# A minibinder for a Pseudomonas CdiI immunity protein

This site asks a binder to cover nonpolar helical surface while also accommodating charges of both signs and exposed loop backbone. The target is a CdiI immunity protein domain-containing protein from Pseudomonas, and the binder has 93 residues. Every structure and effect described here is predicted, with no input from binding measurements.

Target sequence: MKPKPNMMPLIGLLFVFNIENVCDEKREEVIVSKKINIDSELSELFDVLLKSEFLRYPPGAQDKYIEIINYYLKVGGSFDDLFEGMDTYFDQSIHDQRHFMEVLLSCLKCYQSENAPES

Starting binder: RKAKFVKEVWLRNENGNLLLVRFRLLRDKKTGEPYVRAVVFSENGRPLAILEIDEDGNIIKEIPFPIEDSEASERVDEKVLREIIALALEILQ

Predicted starting complex, target first:
């Protein structure tokens, strides 16, 4: 049986929401303005704050992030280790961590498809 | 709500680039043992790494951030890493 992928790199993917980030009042205002348990608002939050940084990473790193999330969603694994390691600006608790990650995965795949060459 | 950092320093890597390092003093929830969390940023404020360092100077957690090839000179190198560990040990004393 092959080892599970390491989940801890996902802390880096979500660091934009972390209170340890450099101060940015506008970013903080955006984060607290979204109801993170409503899919459309969560997707908007990712679009505004996470999309550009994700697309700046090398394609291999983008694929690795997607691969990790997809693995834990498919095998029914817990994301507790990830969320316990995070200190975020979120005004609300995340009601369903797996659903949060499902929305994130959908967004990341969408970002890659929008940025891919057509030919 | 804001993180409370016990120390902030600018460190220079071997390529001459300045990195901002912010340190937190924390305790492991299970053991109660103290450790230092260092968050490293490029001069432009991009996160580069998160490190956690115990009382013996061991790196007990390391989360590197992806860096494009064009940014490779801004990395946390061995010089900066040694300086971070030394500062972490000072904080833990």
């Amino acid at each position: 049986m092959k080892p599970k992928p390491n989940m801890m790199p996902l802390i880096g993917l979500l660091f934009v929401f972390n209170i340890e980030n450099v101060c940015d009042e506008k970013r903080e205002e955006v984060i607290v303005s979204k109801k993170i348990n409503i899919d459309s608002e969560l997707s908007e939050l990712f679009d505004v704050l996470l999309k550009s940084e994700f697309l700046r990473y090398p394609p291999g790193a983008q694929d690795k992030y997607i691969e990790i999330i997809n693995y834990y969603l498919k095998v029914g694994g817990s994301f507790d280790d990830l969320f316990e390691g995070m200190d975020t600006y979120f005004d609300q608790s995340i009601h369903d961590q797996r659903h949060f990650m499902e929305v994130l995965l959908s967004c990341l795949k969408c970002y890659q498809s929008e940025n891919a060459p057509e030919s | 709500r804001k993180a409370k950092f016990v120390k902030e320093v600018w460190l220079r890597n071997e390529n001459g680039n300045l990195l901002l390092v912010r340190f937190r003093l924390l305790r492991d929830k299970k053991t109660g043992e103290p450790y230092v969390r260092a968050v490293v940023f490029s001069e432009n404020g991009r996160p580069l790494a998160i490190l956690e360092i115990d009382e013996d100077g061991n790196i007990i957690k390391e989360i590197p951030f992806p860096i494009e090839d064009s940014e490779a000179s801004e990395r946390v190198d061995e010089k900066v890493l040694r300086e971070i560990i030394a500062l972490a040990l000072e904080i833990l004393q």

The target's helices present M8, I11, G12, F15, R56, A61 and Y65, and its loops present I19 to V22, Y57 and D87 to F90. At the start, binder V39, F41, P47, I50 and F65 surround target F15. Binder R24 and R37 form salt bridges with target E20, while binder E68 and E71 do so with target R56.

## F5D and E71D

With F5D and E71D, the modelled interface deteriorates relative to the start. Binder F5 lies against target E20, whereas D5 finds no lasting partner and may be repelled by that acid. Binder D71 keeps its charge but seems too short to maintain the salt bridge to target R56.

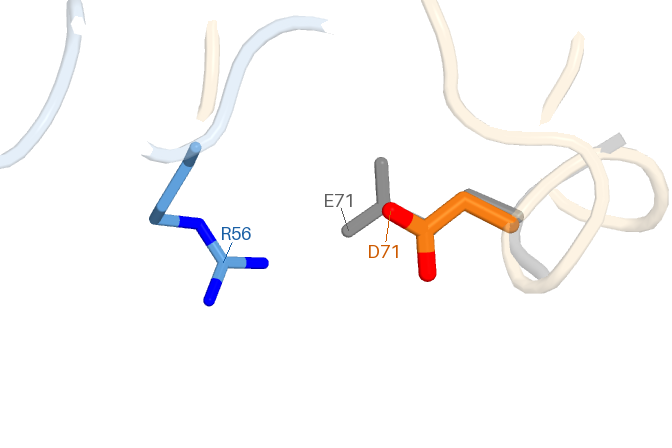
E71D near target R56, with the old side chain gray, the new one orange and target residues blue. Throughout, dashed lines are the polar contacts of just the one model drawn; the text follows the consensus of the predictions, so the two can differ.

## F5T and R37N

F5T with R37N comes out far behind the start in the prediction. The binder can no longer be placed with confidence, so its new contacts are unknown. Both original residues touch target E20, and neutral asparagine cannot replace the arginine's salt bridge, which may explain the loss.

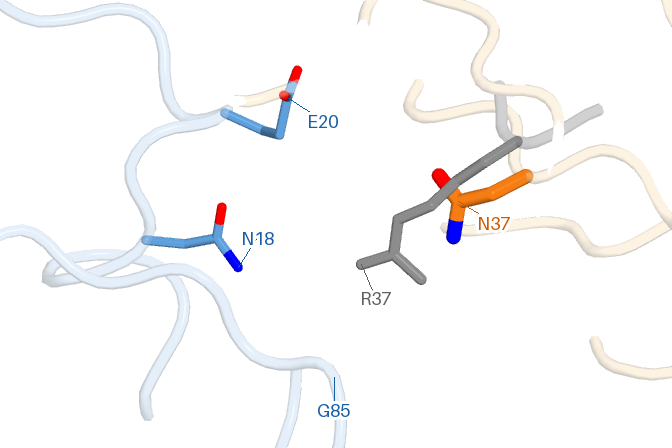
R37N with target N18, E20 and G85.

## R1K and E68Q

Predicted affinity rises with R1K and E68Q, making this the best design so far. Binder K1 keeps the arginine's contact with target I19 and hydrogen bond to the T88 backbone, and also bonds to the F90 backbone. Binder Q68 trades a salt bridge with target R56 for a hydrogen bond to its backbone. Both polar groups plausibly suit exposed backbone, but their contributions cannot be separated.

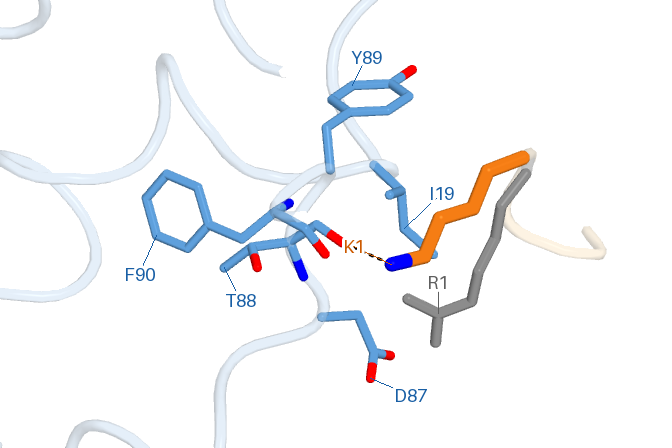
R1K with target I19, D87, T88, Y89 and F90.

## D28S and G45S

D28S and G45S leave the prediction about level with the best design so far, and neither is kept. Binder position 28 stays out of contact. In a binder loop, S45 rests against target V22, which glycine only grazes, with no evident benefit.

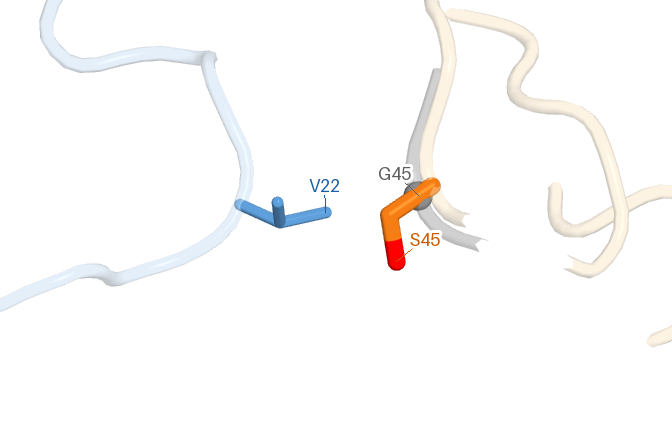
G45S beside target V22.

## I63V, P64L and I67L

The modelled interface improves with I63V, P64L and I67L, and all are carried forward. On the binder's fifth strand, V63 touches target M8 as well as I11, and nearby K61 also meets M8. The smaller side chain may let the strand settle against this helix. However, binder L64, which has no stable contact, and L67, which still just brushes target P58, could contribute indirectly.

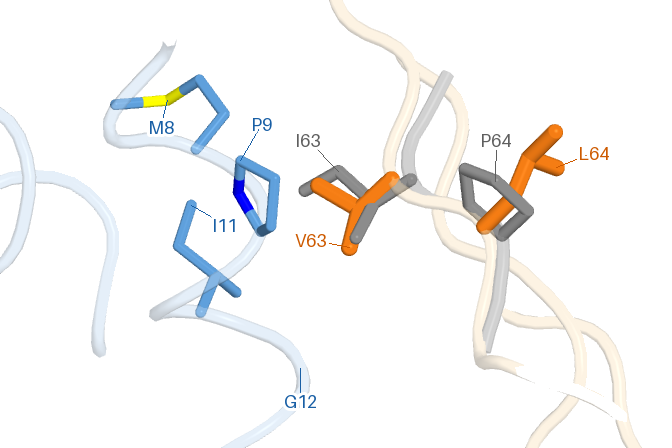
I63V and P64L with target M8, P9, I11 and G12.

## A3Y, F65V and Q68Y

A3Y, F65V and Q68Y together lower predicted affinity. Binder Y3 adds a hydrogen bond to the backbone of target E20, but binder F5 and R24 lose their packing against that residue. Binder V65 touches target Y57 instead of G12 and F15, probably leaving helical surface uncovered. Binder Y68 lies against target R56 and Y57 without the glutamine's hydrogen bond.

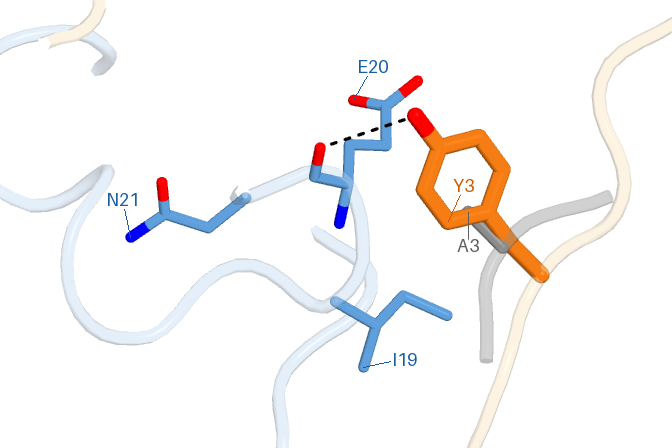
A3Y with target I19, E20 and N21.

## K2L, R46Q and L67P

For K2L, R46Q and L67P, the modelled interface deteriorates sharply. Binder L2 remains peripheral, and Q46 gives up a salt bridge to target E53. Binder P67 now meets target P9, K64 and Y65, while binder K61, V63 and F65 lose contact with target M8, I11 and F15, respectively. Proline may reshape the loop at the expense of this nonpolar packing.

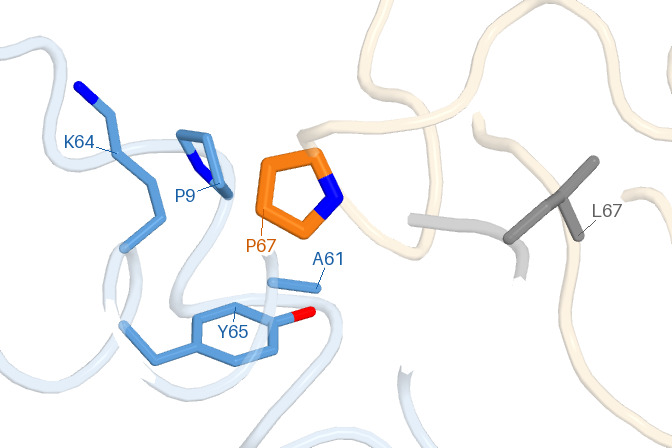
L67P with target P9, A61, K64 and Y65, the old binder overlaid on the new pose.

## E52D and K61M

E52D with K61M comes out ahead in the prediction and becomes the best design so far. Binder position 52 has no lasting contact before or after. Binder M61 touches target M8 and I11 as lysine does, but without a charge, which should suit these nonpolar partners. Binder R37 also gains a hydrogen bond to the backbone of target G85. Neither swap is tested alone.

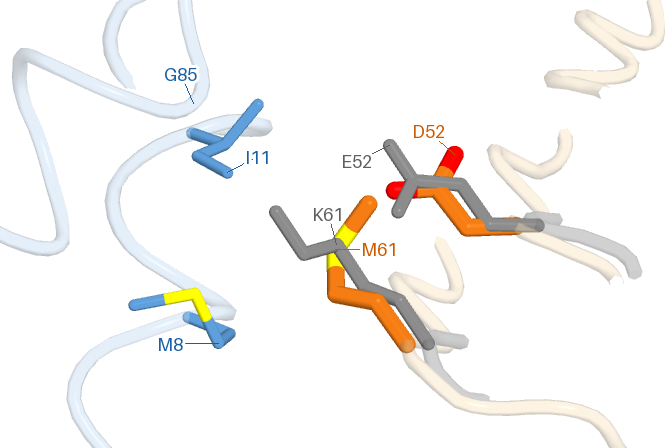
K61M and E52D with target M8, I11 and G85.

## K1L, R22K and V63M

Predicted affinity falls with K1L, R22K and V63M. Binder L1 contacts target I19 and Y89 and forms a backbone hydrogen bond to Y89, but loses the bond to T88. Binder K22 loses the arginine's faint contact with target N21 and V22. Binder M63 moves from target M8 and I11 to P9 and G12, and its neighbour M61 leaves I11, suggesting crowding.

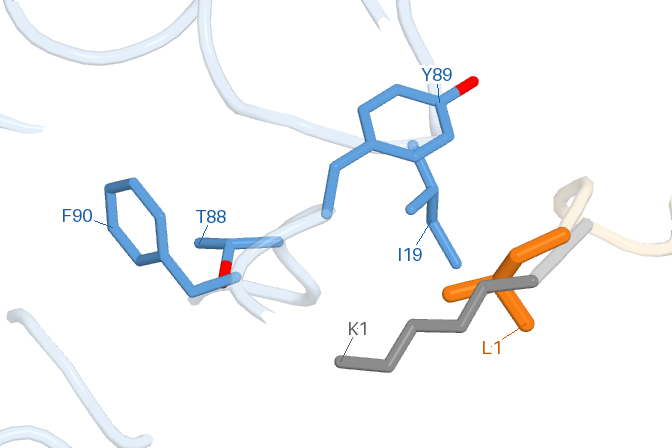
K1L with target I19, T88, Y89 and F90.

## R37M, Q68T and E71N

R37M, Q68T and E71N put the design far behind in the prediction. Binder M37 touches target E20 but cannot reproduce the salt bridge there or the hydrogen bond to G85. Binder T68 contacts target R56 without a hydrogen bond, and N71 loses its salt bridge to it. Removing polar partners from both charged regions probably accounts for the drop.

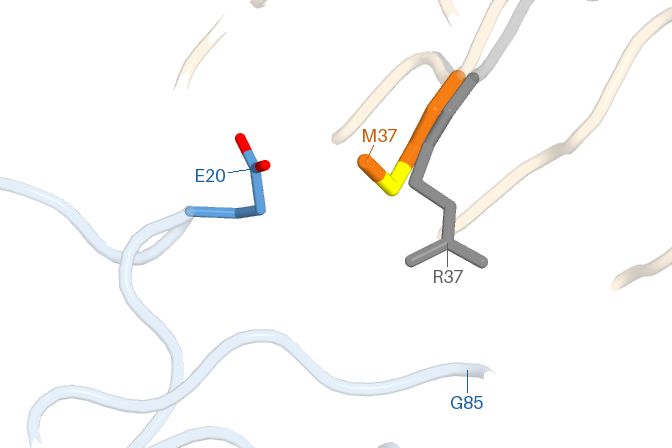
R37M with target E20 and G85.

## R46D, V63L and F65S

The modelled interface deteriorates greatly with R46D, V63L and F65S. Binder D46 removes a positive charge near target R56 but finds no partner, and L63 retains target M8 and I11 while adding P9. Binder S65 loses target G12 and F15, and adjacent P66 lifts away from target A61 and Y65. The missing aromatic ring is a likely cause, though not an isolated one.

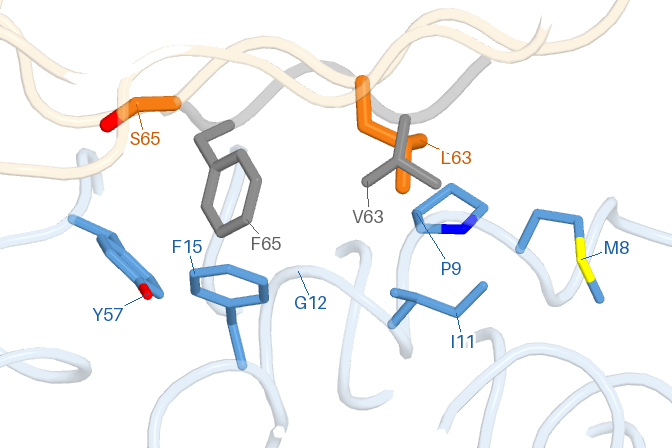
V63L and F65S with target M8, P9, I11, G12, F15 and Y57.

## F41L and I50T

F41L and I50T bring a steep fall in predicted affinity. On the binder's third strand, F41 spans target F15, N21 and V22, while L41 holds none of them. Binder T50 still touches F15, but offers less nonpolar surface. Both swaps thin the cover around that ring, and the polar bonds from binder Q68 and E71 to target R56 also disappear.

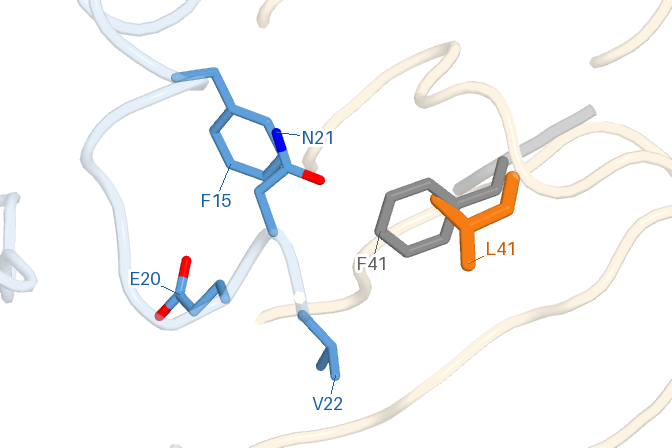
F41L with target F15, E20, N21 and V22.

## F41R and L67M

The pair F41R and L67M comes out behind in the prediction. Binder R41 hydrogen-bonds to target N21 but gives up F15 and V22, while M67 stays at the fringe of target P58. A polar bond appears to be a poor substitute for the ring's broad contact.

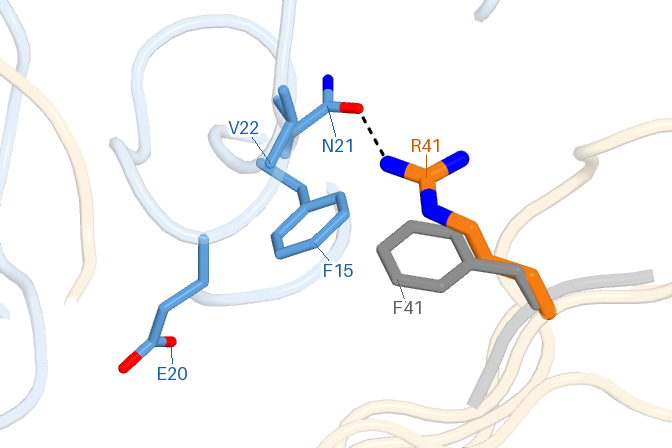
F41R with target F15, E20, N21 and V22.

## A3V and F65Y

With A3V and F65Y, predicted affinity falls. Binder V3 keeps target I19 and E20. The binder's new tyrosine keeps target G12 and F15 and adds a hydrogen bond to the G12 backbone. These contacts do not explain the decline, although extra bulk or a partly buried hydroxyl could carry a cost.

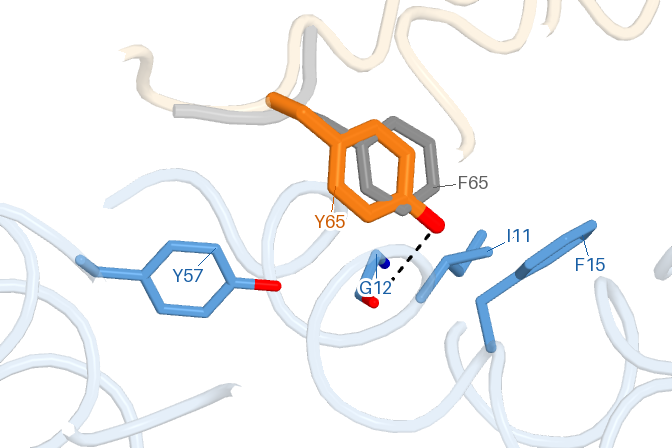
F65Y with target I11, G12, F15 and Y57.

## K1R and D69E

K1R and D69E leave the modelled interface essentially as good as before, and are not adopted. Binder R1 keeps target I19 and the hydrogen bond to T88 while adding contact with Y89, and position 69 remains unengaged. Either basic residue seems acceptable at position 1.

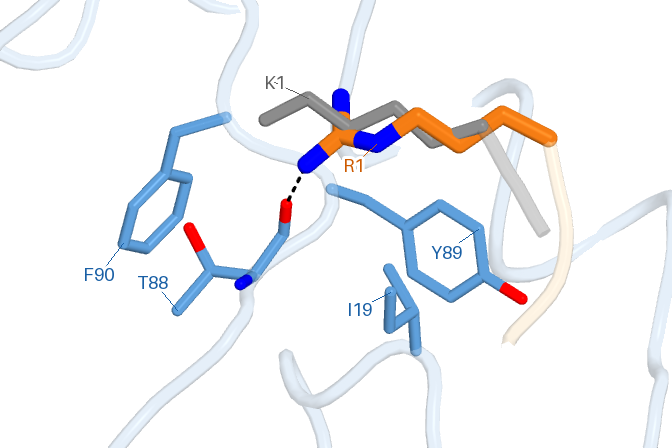
K1R with target I19, T88, Y89 and F90.

## R46Y, P66I and Q68W

Predicted affinity drops heavily with R46Y, P66I and Q68W. Binder Y46 removes the like charge near target R56 but makes no stable contact. Binder I66 keeps target A61 and Y65 but loses Y57. Binder W68 only skims target R56, and the E71 salt bridge to it breaks. Losing proline's rigidity and adding bulk may disturb this binder loop.

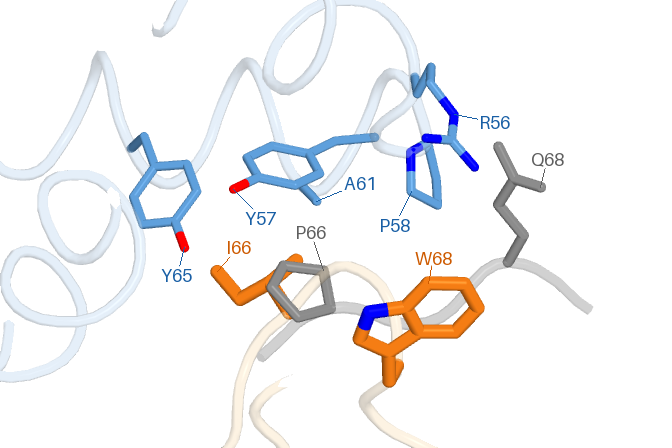
P66I and Q68W with target R56, Y57, P58, A61 and Y65.

## V63M, L67F and Q68E

V63M, L67F and Q68E finish far behind in the prediction. Binder M63 again shifts to target P9 and G12, and M61 again loses target I11. Binder F67 stays marginal to target P58. Binder E68 loses the backbone hydrogen bond to target R56 without recovering the starting design's salt bridge, so opposite charges alone do not ensure pairing.

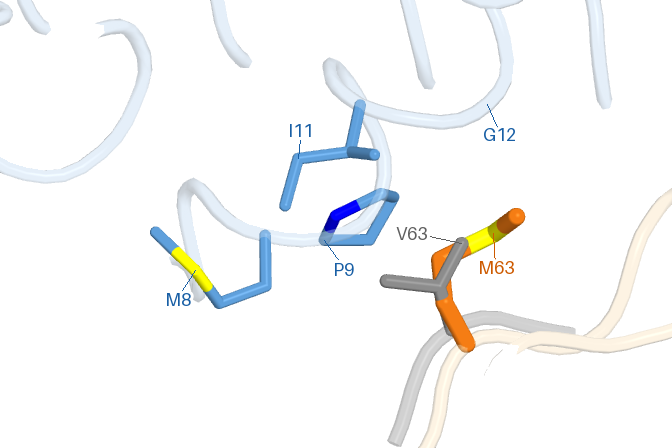
V63M with target M8, P9, I11 and G12.

## V39F and V63Y

The modelled interface deteriorates with V39F and V63Y. Binder F39 retains target F15 and E20, but nearby R37 loses its salt bridge to E20. Binder Y63 hydrogen-bonds to target Y65, yet moves from M8 and I11 to P9 and G12, and binder M61 loses I11. Both rings may be too large for the spaces that valine fills.

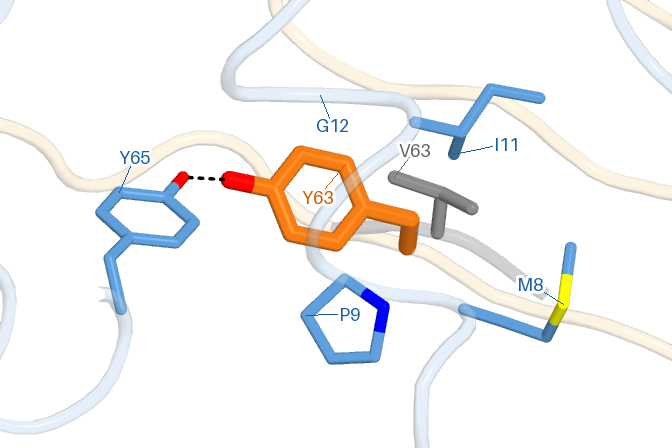
V63Y with target M8, P9, I11, G12 and Y65.

## The final design

The best design overall carries R1K, E52D, K61M, I63V, P64L, I67L and E68Q. It comes out far ahead of the start in the prediction, with a confidently modelled interface.

Final binder: KKAKFVKEVWLRNENGNLLLVRFRLLRDKKTGEPYVRAVVFSENGRPLAILDIDEDGNIIMEVLFPLQDSEASERVDEKVLREIIALALEILQ

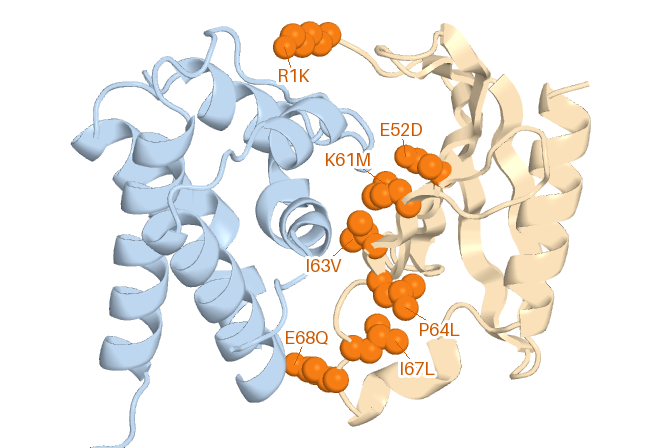
The final complex, with the target pale blue, the binder pale orange and side chains that differ from the start as orange spheres.

## What this target wants

The predictions favor nonpolar cover around target F15, with phenylalanine at binder positions 41 and 65 supported by V39, P47 and I50. Against target M8 and I11, they favor methionine at binder 61 and compact valine at 63. Binder P66 fits against target Y57, A61 and Y65.

The favored polar contacts are binder R24 and R37 with target E20, and binder Q68 and E71 with target R56. Binder F5 and a small residue at position 3 sit beside target E20, and lysine or arginine at position 1 reaches the backbone of target T88.

The predictions argue against replacing either central phenylalanine, putting methionine or tyrosine at binder 63, neutralizing R37, shortening E71, or trading established packing for a new hydrogen bond. Because every design combines swaps, these preferences are inferences, firmest where the same pattern recurs.